Designing a minibinder for a Pseudomonas DUF1090 protein

The target is a DUF1090 domain-containing protein from Pseudomonas, possibly just one domain of it.

Target sequence: MGGYANAQQGDTCEEQRAAIMNKIEHASAEGNTHKQSGLETALSYVNRYCSDRVSDKHEDRISRAESEVELRSNQLDAAIETDSPVLIKKYHAKLELALRKLEIAHGSTGQ

Starting binder sequence: SLSEALRAAREIFEEALEQVDDDIARRVRGISPDGDPEEILEVVKGNPEAERIARGYIRILERLEREEEED

Predicted starting complex, target first:
């Protein structure tokens, strides 16, 4: 499937989608409905073409979220040990955000 | 992982020092993370808040070393 988004072998599905979505935005701004319609069709093919790779990309998002939680946990622990109130507040917030990202990544699997 | 914990401890230590004294933070950045903690203690000597921060960092290093030995 090579449609309008005939990406190079090394491009990820996310990169392919982003490229097409950017072109859709420009076509919409120009009022070019034929180009916009063609690009939206190309986007649907890219999404379907990449469907059998979704599980691998999903696993990558979970793994990255888990790594971020570990990083933020270590940073918060260090802030506590140095008794740095400003850094404790900063990295507590970052850990909370990392935990929400992990929850979202797992929720994608639940769909 | 041990290497991530060590990196995080060093980064936070340096960030905390920046909030206290830029000159001390710059001098500490020049000391190898693998180096002797005594070099850090010499740089922070005479600044009570920097000394407190350095002691916290050293406690983390000692804890991580103990955890590695118990594996």
């Amino acid at each position: 499937m090579g449609g309008y988004a005939n990406a190079q072998q090394g491009d990820t599905c996310e990169e392919q989608r982003a490229a097409i979505m950017n072109k859709i935005e420009h076509a919409s701004a120009e009022g070019n409905t034929h180009k916009q319609s063609g690009l939206e069709t190309a986007l649907s093919y890219v999404n379907r073409y990449c469907s059998d790779r979704v599980s691998d990309k999903h696993e990558d998002r979970i793994s990255r979220a888990e790594s971020e939680v570990e990083l933020r946990s270590n940073q918060l622990d260090a802030a506590i040990e140095t008794d740095s109130p400003v850094l404790i507040k900063k990295y507590h917030a970052k850990l909370e955000l990392a935990l929400r990202k992990l929850e979202i990544a797992h929720g994608s699997t639940g769909q | 992982s041990l290497s991530e914990a060590l990196r995080a401890a060093r980064e936070i230590f340096e960030e905390a020092l920046e909030q206290v004294d830029d000159d001390i933070a710059r001098r500490v950045r020049g000391i190898s993370p693998d180096g002797d903690p005594e070099e850090i203690l010499e740089v922070v000597k005479g600044n009570p808040e920097a000394e407190r921060i350095a002691r916290g960092y050293i406690r983390i290093l000692e804890r991580l070393e103990r955890e590695e030995e118990e594996d």

Nothing here comes from experiment: all structures and effects on binding are computed predictions.

1. What happens when the binder takes R52→Q and I60→L, both in helix 4? Predicted binding is essentially unchanged. Q52 hydrogen-bonds to target D83 but gives up arginine's salt bridge there and its bonds to the backbone of T82 and D83. L60 rests against target A78 and E81, as isoleucine did. Binder R59 also loses a backbone bond to target E81, so these polar links seem dispensable here. The starting binder remains the reference, the best design so far and the basis for the next.

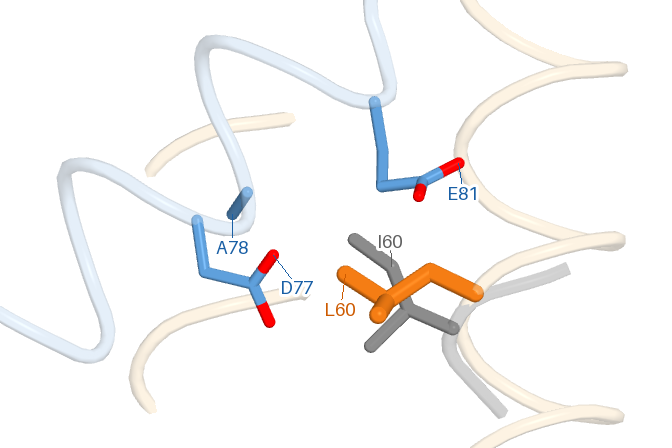
I60→L beside target D77, A78 and E81, with the old side chain in gray, the new one in orange and target residues in blue. The close-ups each come from a single predicted structure, whose polar contacts are dashed; only those that persist from model to model count as bonds in the text.

2. How does the binder fare with E15→D, I53→V and Y57→D? This design is far inferior by the score, and no reliable complex is modelled. In the reference, E15 of helix 1 lies against target L87 and Y91, with a salt bridge to K90 and a hydrogen bond to Y91. In helix 4, I53 meets target T82 and Y57 grazes it. Shorter side chains may fail to reach these partners, but the three effects cannot be separated.

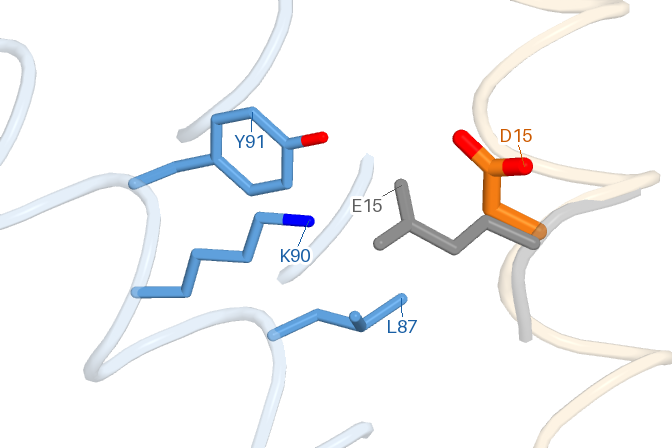
E15→D, overlaid on the reference pose, with target L87, K90 and Y91.

3. Does A5→K, early in helix 1, make a difference? The score shows no real change, and the reference stands. Alanine and lysine both only brush target N74. This peripheral position appears to have room for a long, flexible side chain, though lysine finds no new partner.

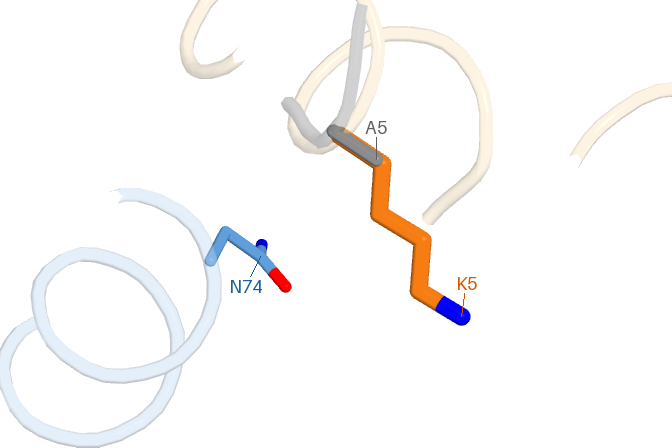
A5→K next to target N74.

4. What does Q19→D do farther along helix 1? It is predicted to impair binding and is set aside. Glutamine lies across target V86 and L87, whereas aspartate keeps only a faint contact with L87. A negative charge on a short side chain is probably a poor match for this hydrophobic patch.

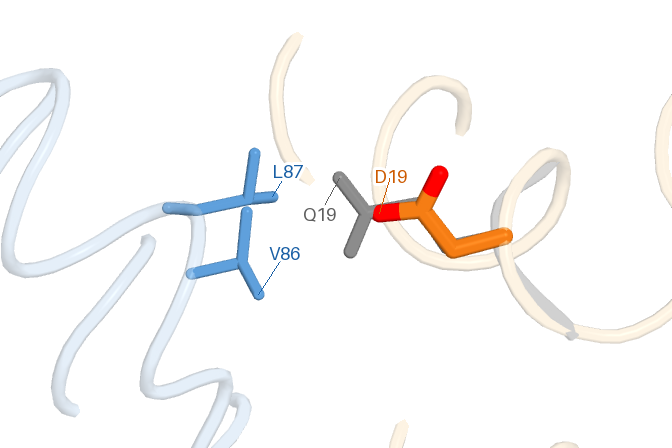
Q19→D with target V86 and L87.

5. What comes of pairing A5→I with I53→Q? The pair is predicted to impair binding severely, leaving no dependable docked structure. Binder A5 hardly met target N74, while I53 sat against T82. Glutamine may remove useful nonpolar contact, or the branched isoleucine may fit poorly in helix 1. Neither is tested alone.

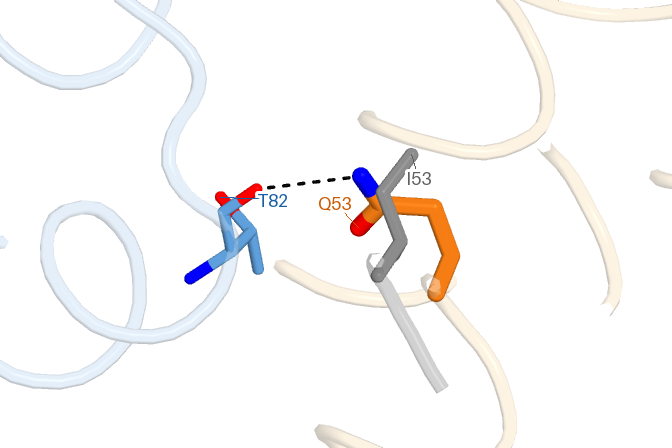
I53→Q beside target T82.

6. How do S1→H, A8→Q and E11→S work together? By the score they are much inferior to the reference, and the binder's placement becomes uncertain. Previously, S1 made a backbone hydrogen bond with target E70, A8 nestled against N74 and Q75, and E11 skimmed Q75. Crowding at position 8 is plausible, given how close alanine already sits, but the other substitutions could contribute.

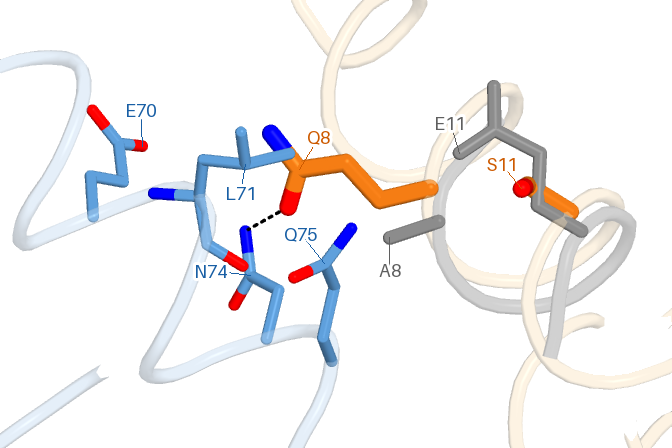
A8→Q and E11→S with target E70, L71, N74 and Q75.

7. What is the effect of I12→M in helix 1? A large loss of binding is predicted, with no convincing bound arrangement. Binder I12 sits among target Q75, A78, A79 and Y91, at the heart of the interface. Methionine is also hydrophobic, but longer, unbranched and more flexible, so this site seems to depend on shape as well as nonpolar character.

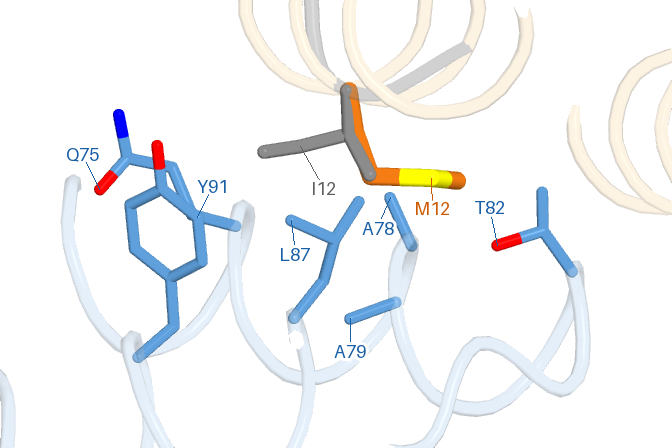
I12→M, overlaid on the reference pose, among target Q75, A78, A79, T82, L87 and Y91.

8. Where does I60→H in helix 4 lead? It is predicted to improve binding, and this design becomes the reference. Histidine keeps isoleucine's contacts with target A78 and E81 and adds D77. A polar ring may suit these acidic surroundings better than a purely aliphatic side chain. The wider interface shifts too: binder A16 gains contact with target T82, while Q19 leaves V86, I53 leaves T82 and R59 loses its bond to the E81 backbone.

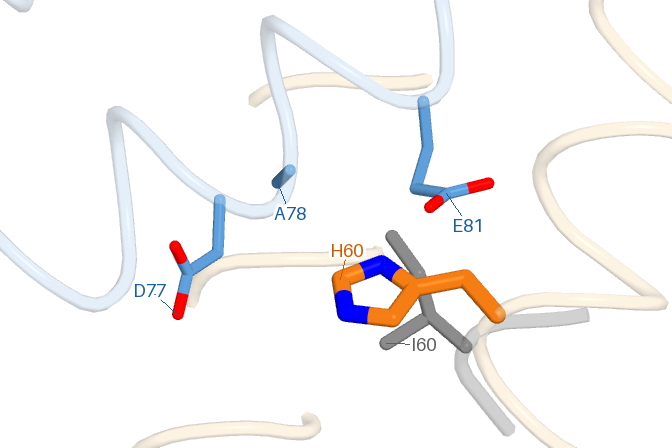
I60→H with target D77, A78 and E81.

9. What follows from A16→V in helix 1? The design is far inferior by the score and cannot be docked with confidence. Binder A16 fits against target T82 in the reference. Valine's two extra methyl groups may not fit there, and its branching is also less favorable in a helix. Alanine stays.

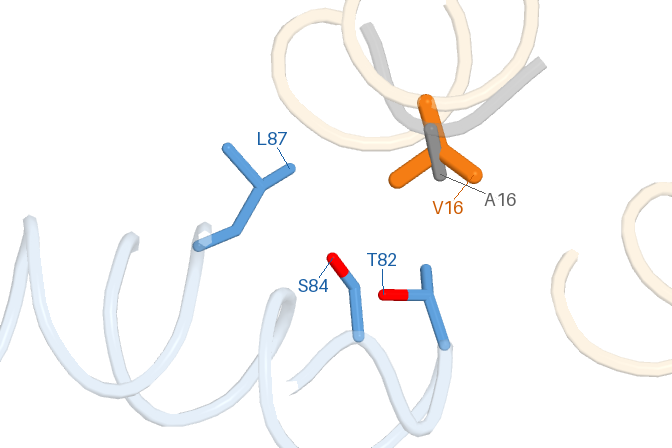
A16→V near target T82, S84 and L87.

10. How does the binder respond to D36→P and G56→A? The result is superior by the score, and both substitutions are carried forward. Loop position 36 has no stable contact with the target before or after. In helix 4, G56 skirted target E81, and alanine lightly meets T82 as well. Binder I53 regains T82, while A16 eases away from it and R52 loses its salt bridge to target D83. Proline may stiffen the loop and alanine steady the helix, but the credit cannot be divided.

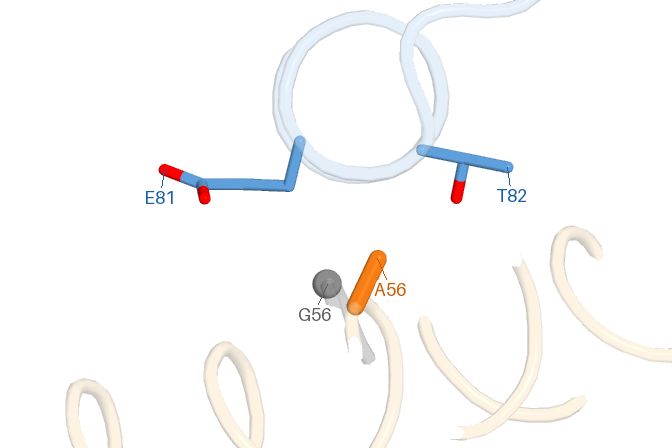
G56→A beside target E81 and T82.

11. What about A16→I, Q19→W and A56→L in combination? They are predicted to impair binding greatly, and no trustworthy complex emerges. In the reference, A16 lies just within reach of target T82 and L87, Q19 contacts V86 and L87, and A56 brushes E81 and T82. All three replacements add bulk and may hold the helices off the target. Isoleucine at 16 could suffice, considering the result with valine.

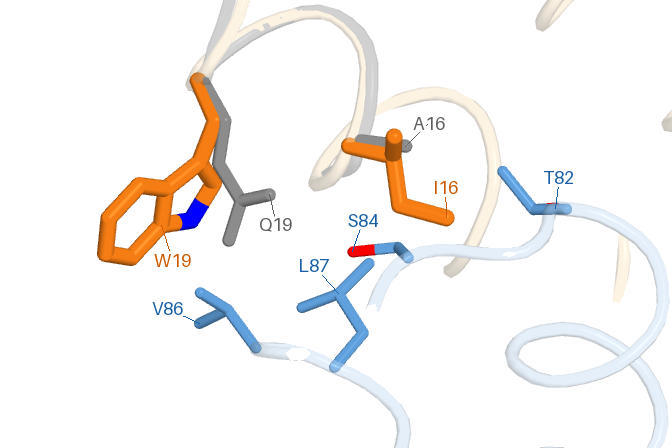
Q19→W and A16→I, overlaid on the reference pose, with target T82, S84, V86 and L87.

12. What do A5→E, A56→L and R63→Y bring? The score ranks this design as far inferior, and its binding position is unresolved. Binder A5 was marginally in touch with target N74, A56 with E81 and T82, and R63 in helix 4 formed a salt bridge to E81. Tyrosine cannot keep that bridge, and glutamate adds negative charge near an acidic surface. Leucine at 56 recurs from the previous design, making crowding a suspect, though an unproven one.

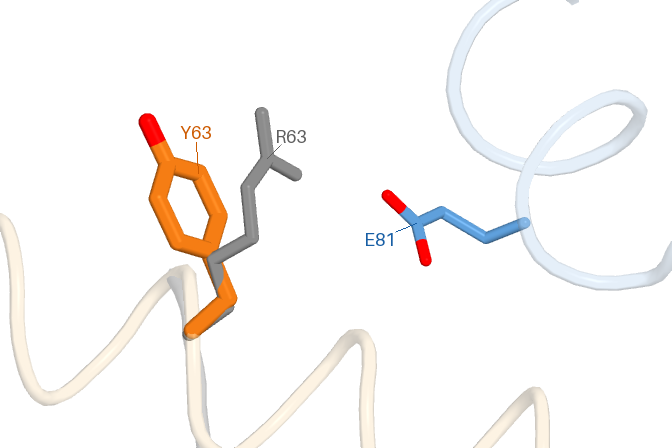
R63→Y, overlaid on the reference pose, beside target E81.

13. How does a design with S1→I, A5→D and R63→Q compare? Predicted binding is heavily impaired, with no settled placement on the target. The substitutions affect binder S1, with its backbone bond to target E70, A5 near N74, and R63, the salt-bridge partner of E81. Aspartate beside binder E4 might add to repulsion from target E70, but the cause is not isolated.

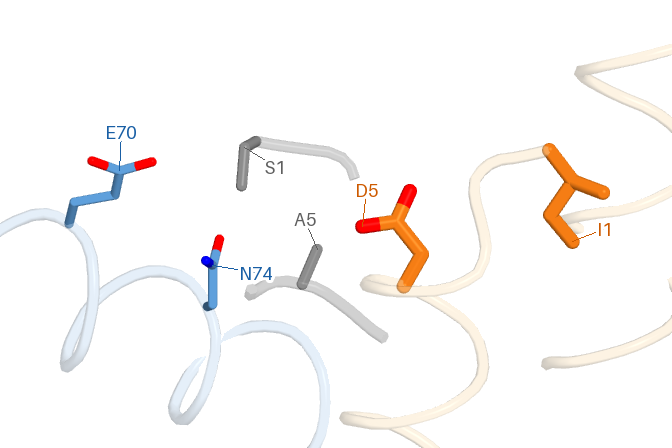
A5→D and S1→I with target E70 and N74.

14. What results from E4→P together with R63→L? The design is about level with the reference by the score and is not adopted. Proline removes a negative charge close to target E70 and just grazes E70 and N74, while binder S1 loses its backbone bond to E70. Leucine trades the salt bridge to target E81 for a slight contact. Gains and losses may cancel, or each may be small.

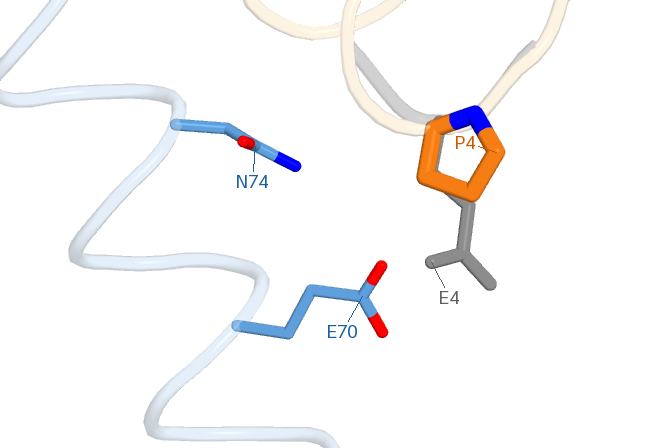
E4→P near target E70 and N74.

15. And what of E4→A, A5→K and E68→A? Together they are predicted to improve binding, giving a new reference. A4 lightly contacts target E70 and N74 without glutamate's like charge, and binder S1 keeps its bond to E70. K5 still only brushes N74, and position 68 in helix 4 has no lasting target contact either way. Since A5→K alone changed little earlier, relief of repulsion at position 4 is a reasonable inference, although E68→A also makes the binder less negative.

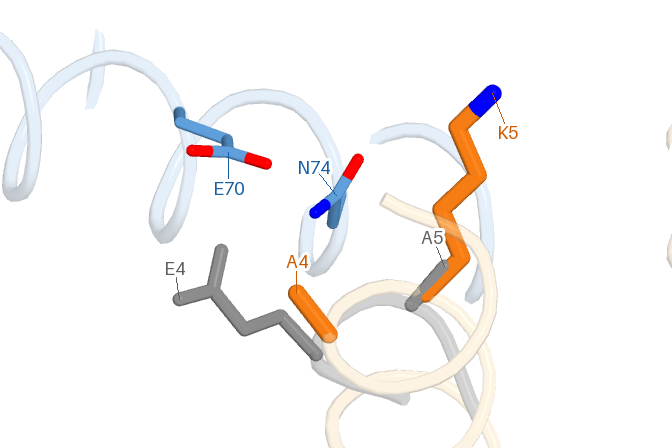
E4→A and A5→K with target E70 and N74.

16. Does R63→H alter the picture? Binding is predicted to stay much the same, and the reference keeps arginine. The salt bridge to target E81 disappears, and histidine makes no consistent contact in its place. As in design 14, the bridge seems to add little, perhaps because water competes for these charges.

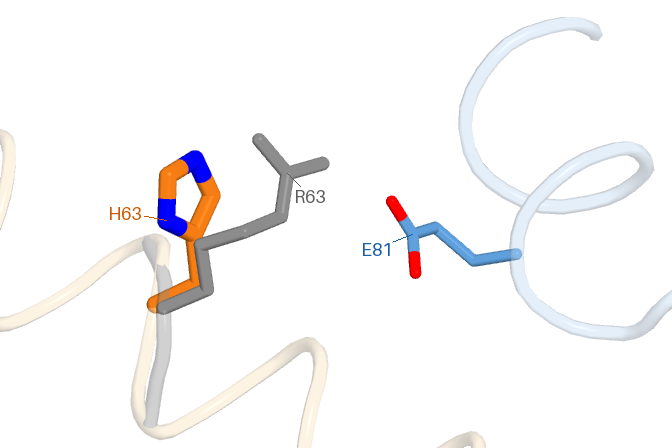
R63→H beside target E81.

17. How does Q19→N turn out? It is neither superior nor inferior by the score, so glutamine is retained. Q19 rests against target L87, which the shorter asparagine scarcely reaches. Because this shortening is tolerated, the earlier penalty for aspartate may owe more to charge than to length, though the reference has changed since then.

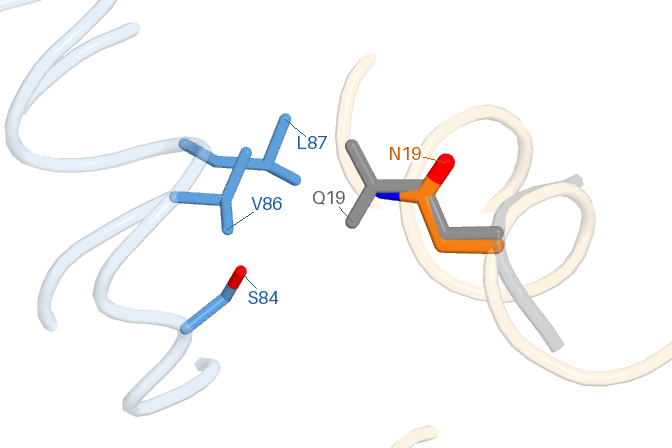
Q19→N with target S84, V86 and L87.

18. What happens with A8→L, A9→S and E11→G, all in helix 1? They are predicted to impair binding sharply and are discarded. L8 still meets target N74 and Q75, and S9 grazes A78 as alanine did, but glycine loses the hydrogen bond that E11 now makes to Q75. Binder S1 also loses its bond to target E70, Q19 its contact with L87, and R52 its bond to the T82 backbone, although R52 regains the D83 salt bridge. Leucine's bulk may displace the helix, while serine and glycine may weaken it.

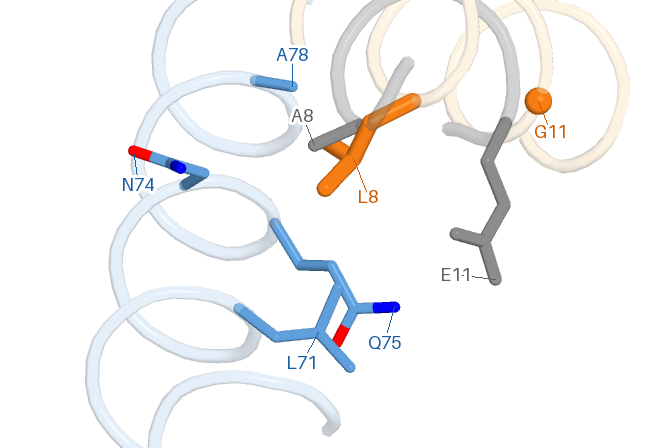
A8→L and E11→G with target L71, N74, Q75 and A78.

Design 15 is the best overall, far superior to the start by the score and with a confidently modelled interface. It carries E4→A, A5→K, D36→P, G56→A, I60→H and E68→A.

Final binder sequence: SLSAKLRAAREIFEEALEQVDDDIARRVRGISPDGPPEEILEVVKGNPEAERIARAYIRHLERLEREAEED

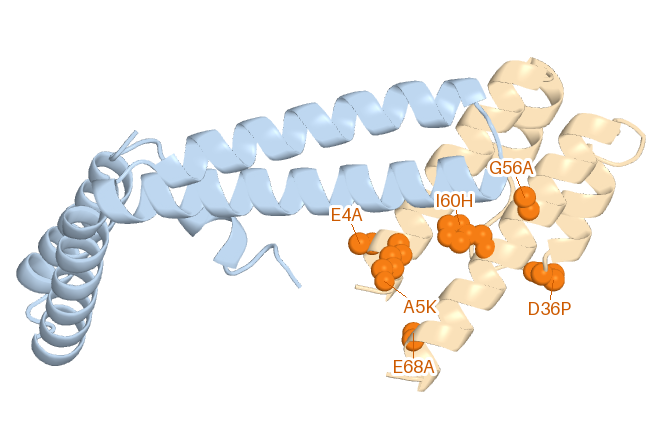
The whole final complex, with the target in pale blue, the binder in pale orange and side chains that differ from the start as orange spheres.

For this target, the predictions favor a close fit by binder helices 1 and 4. In helix 1, they favor isoleucine at 12 against target Q75, A78, A79 and Y91, flanked by alanines at 8 and 16. Glutamate at 15 reaches target L87, K90 and Y91, and glutamate at 11 bonds to Q75, though neither is tested alone. Position 19 suits a neutral amide beside target L87.

In helix 4, the predictions favor histidine at 60 against target A78 and E81, with isoleucine at 53 and a small residue at 56 near T82. The salt bridges from binder R52 and R63 appear optional. The preferred design also has an uncharged residue at 4 near target E70 and a proline at loop position 36, each introduced alongside other substitutions.

The clearest things to avoid, by these predictions, are methionine at binder position 12, valine at 16 and aspartate at 19. Added bulk at 8 or 56, acidic residues at 5, and shorter or polar replacements at 53 also warrant caution, although that evidence comes only from combined substitutions.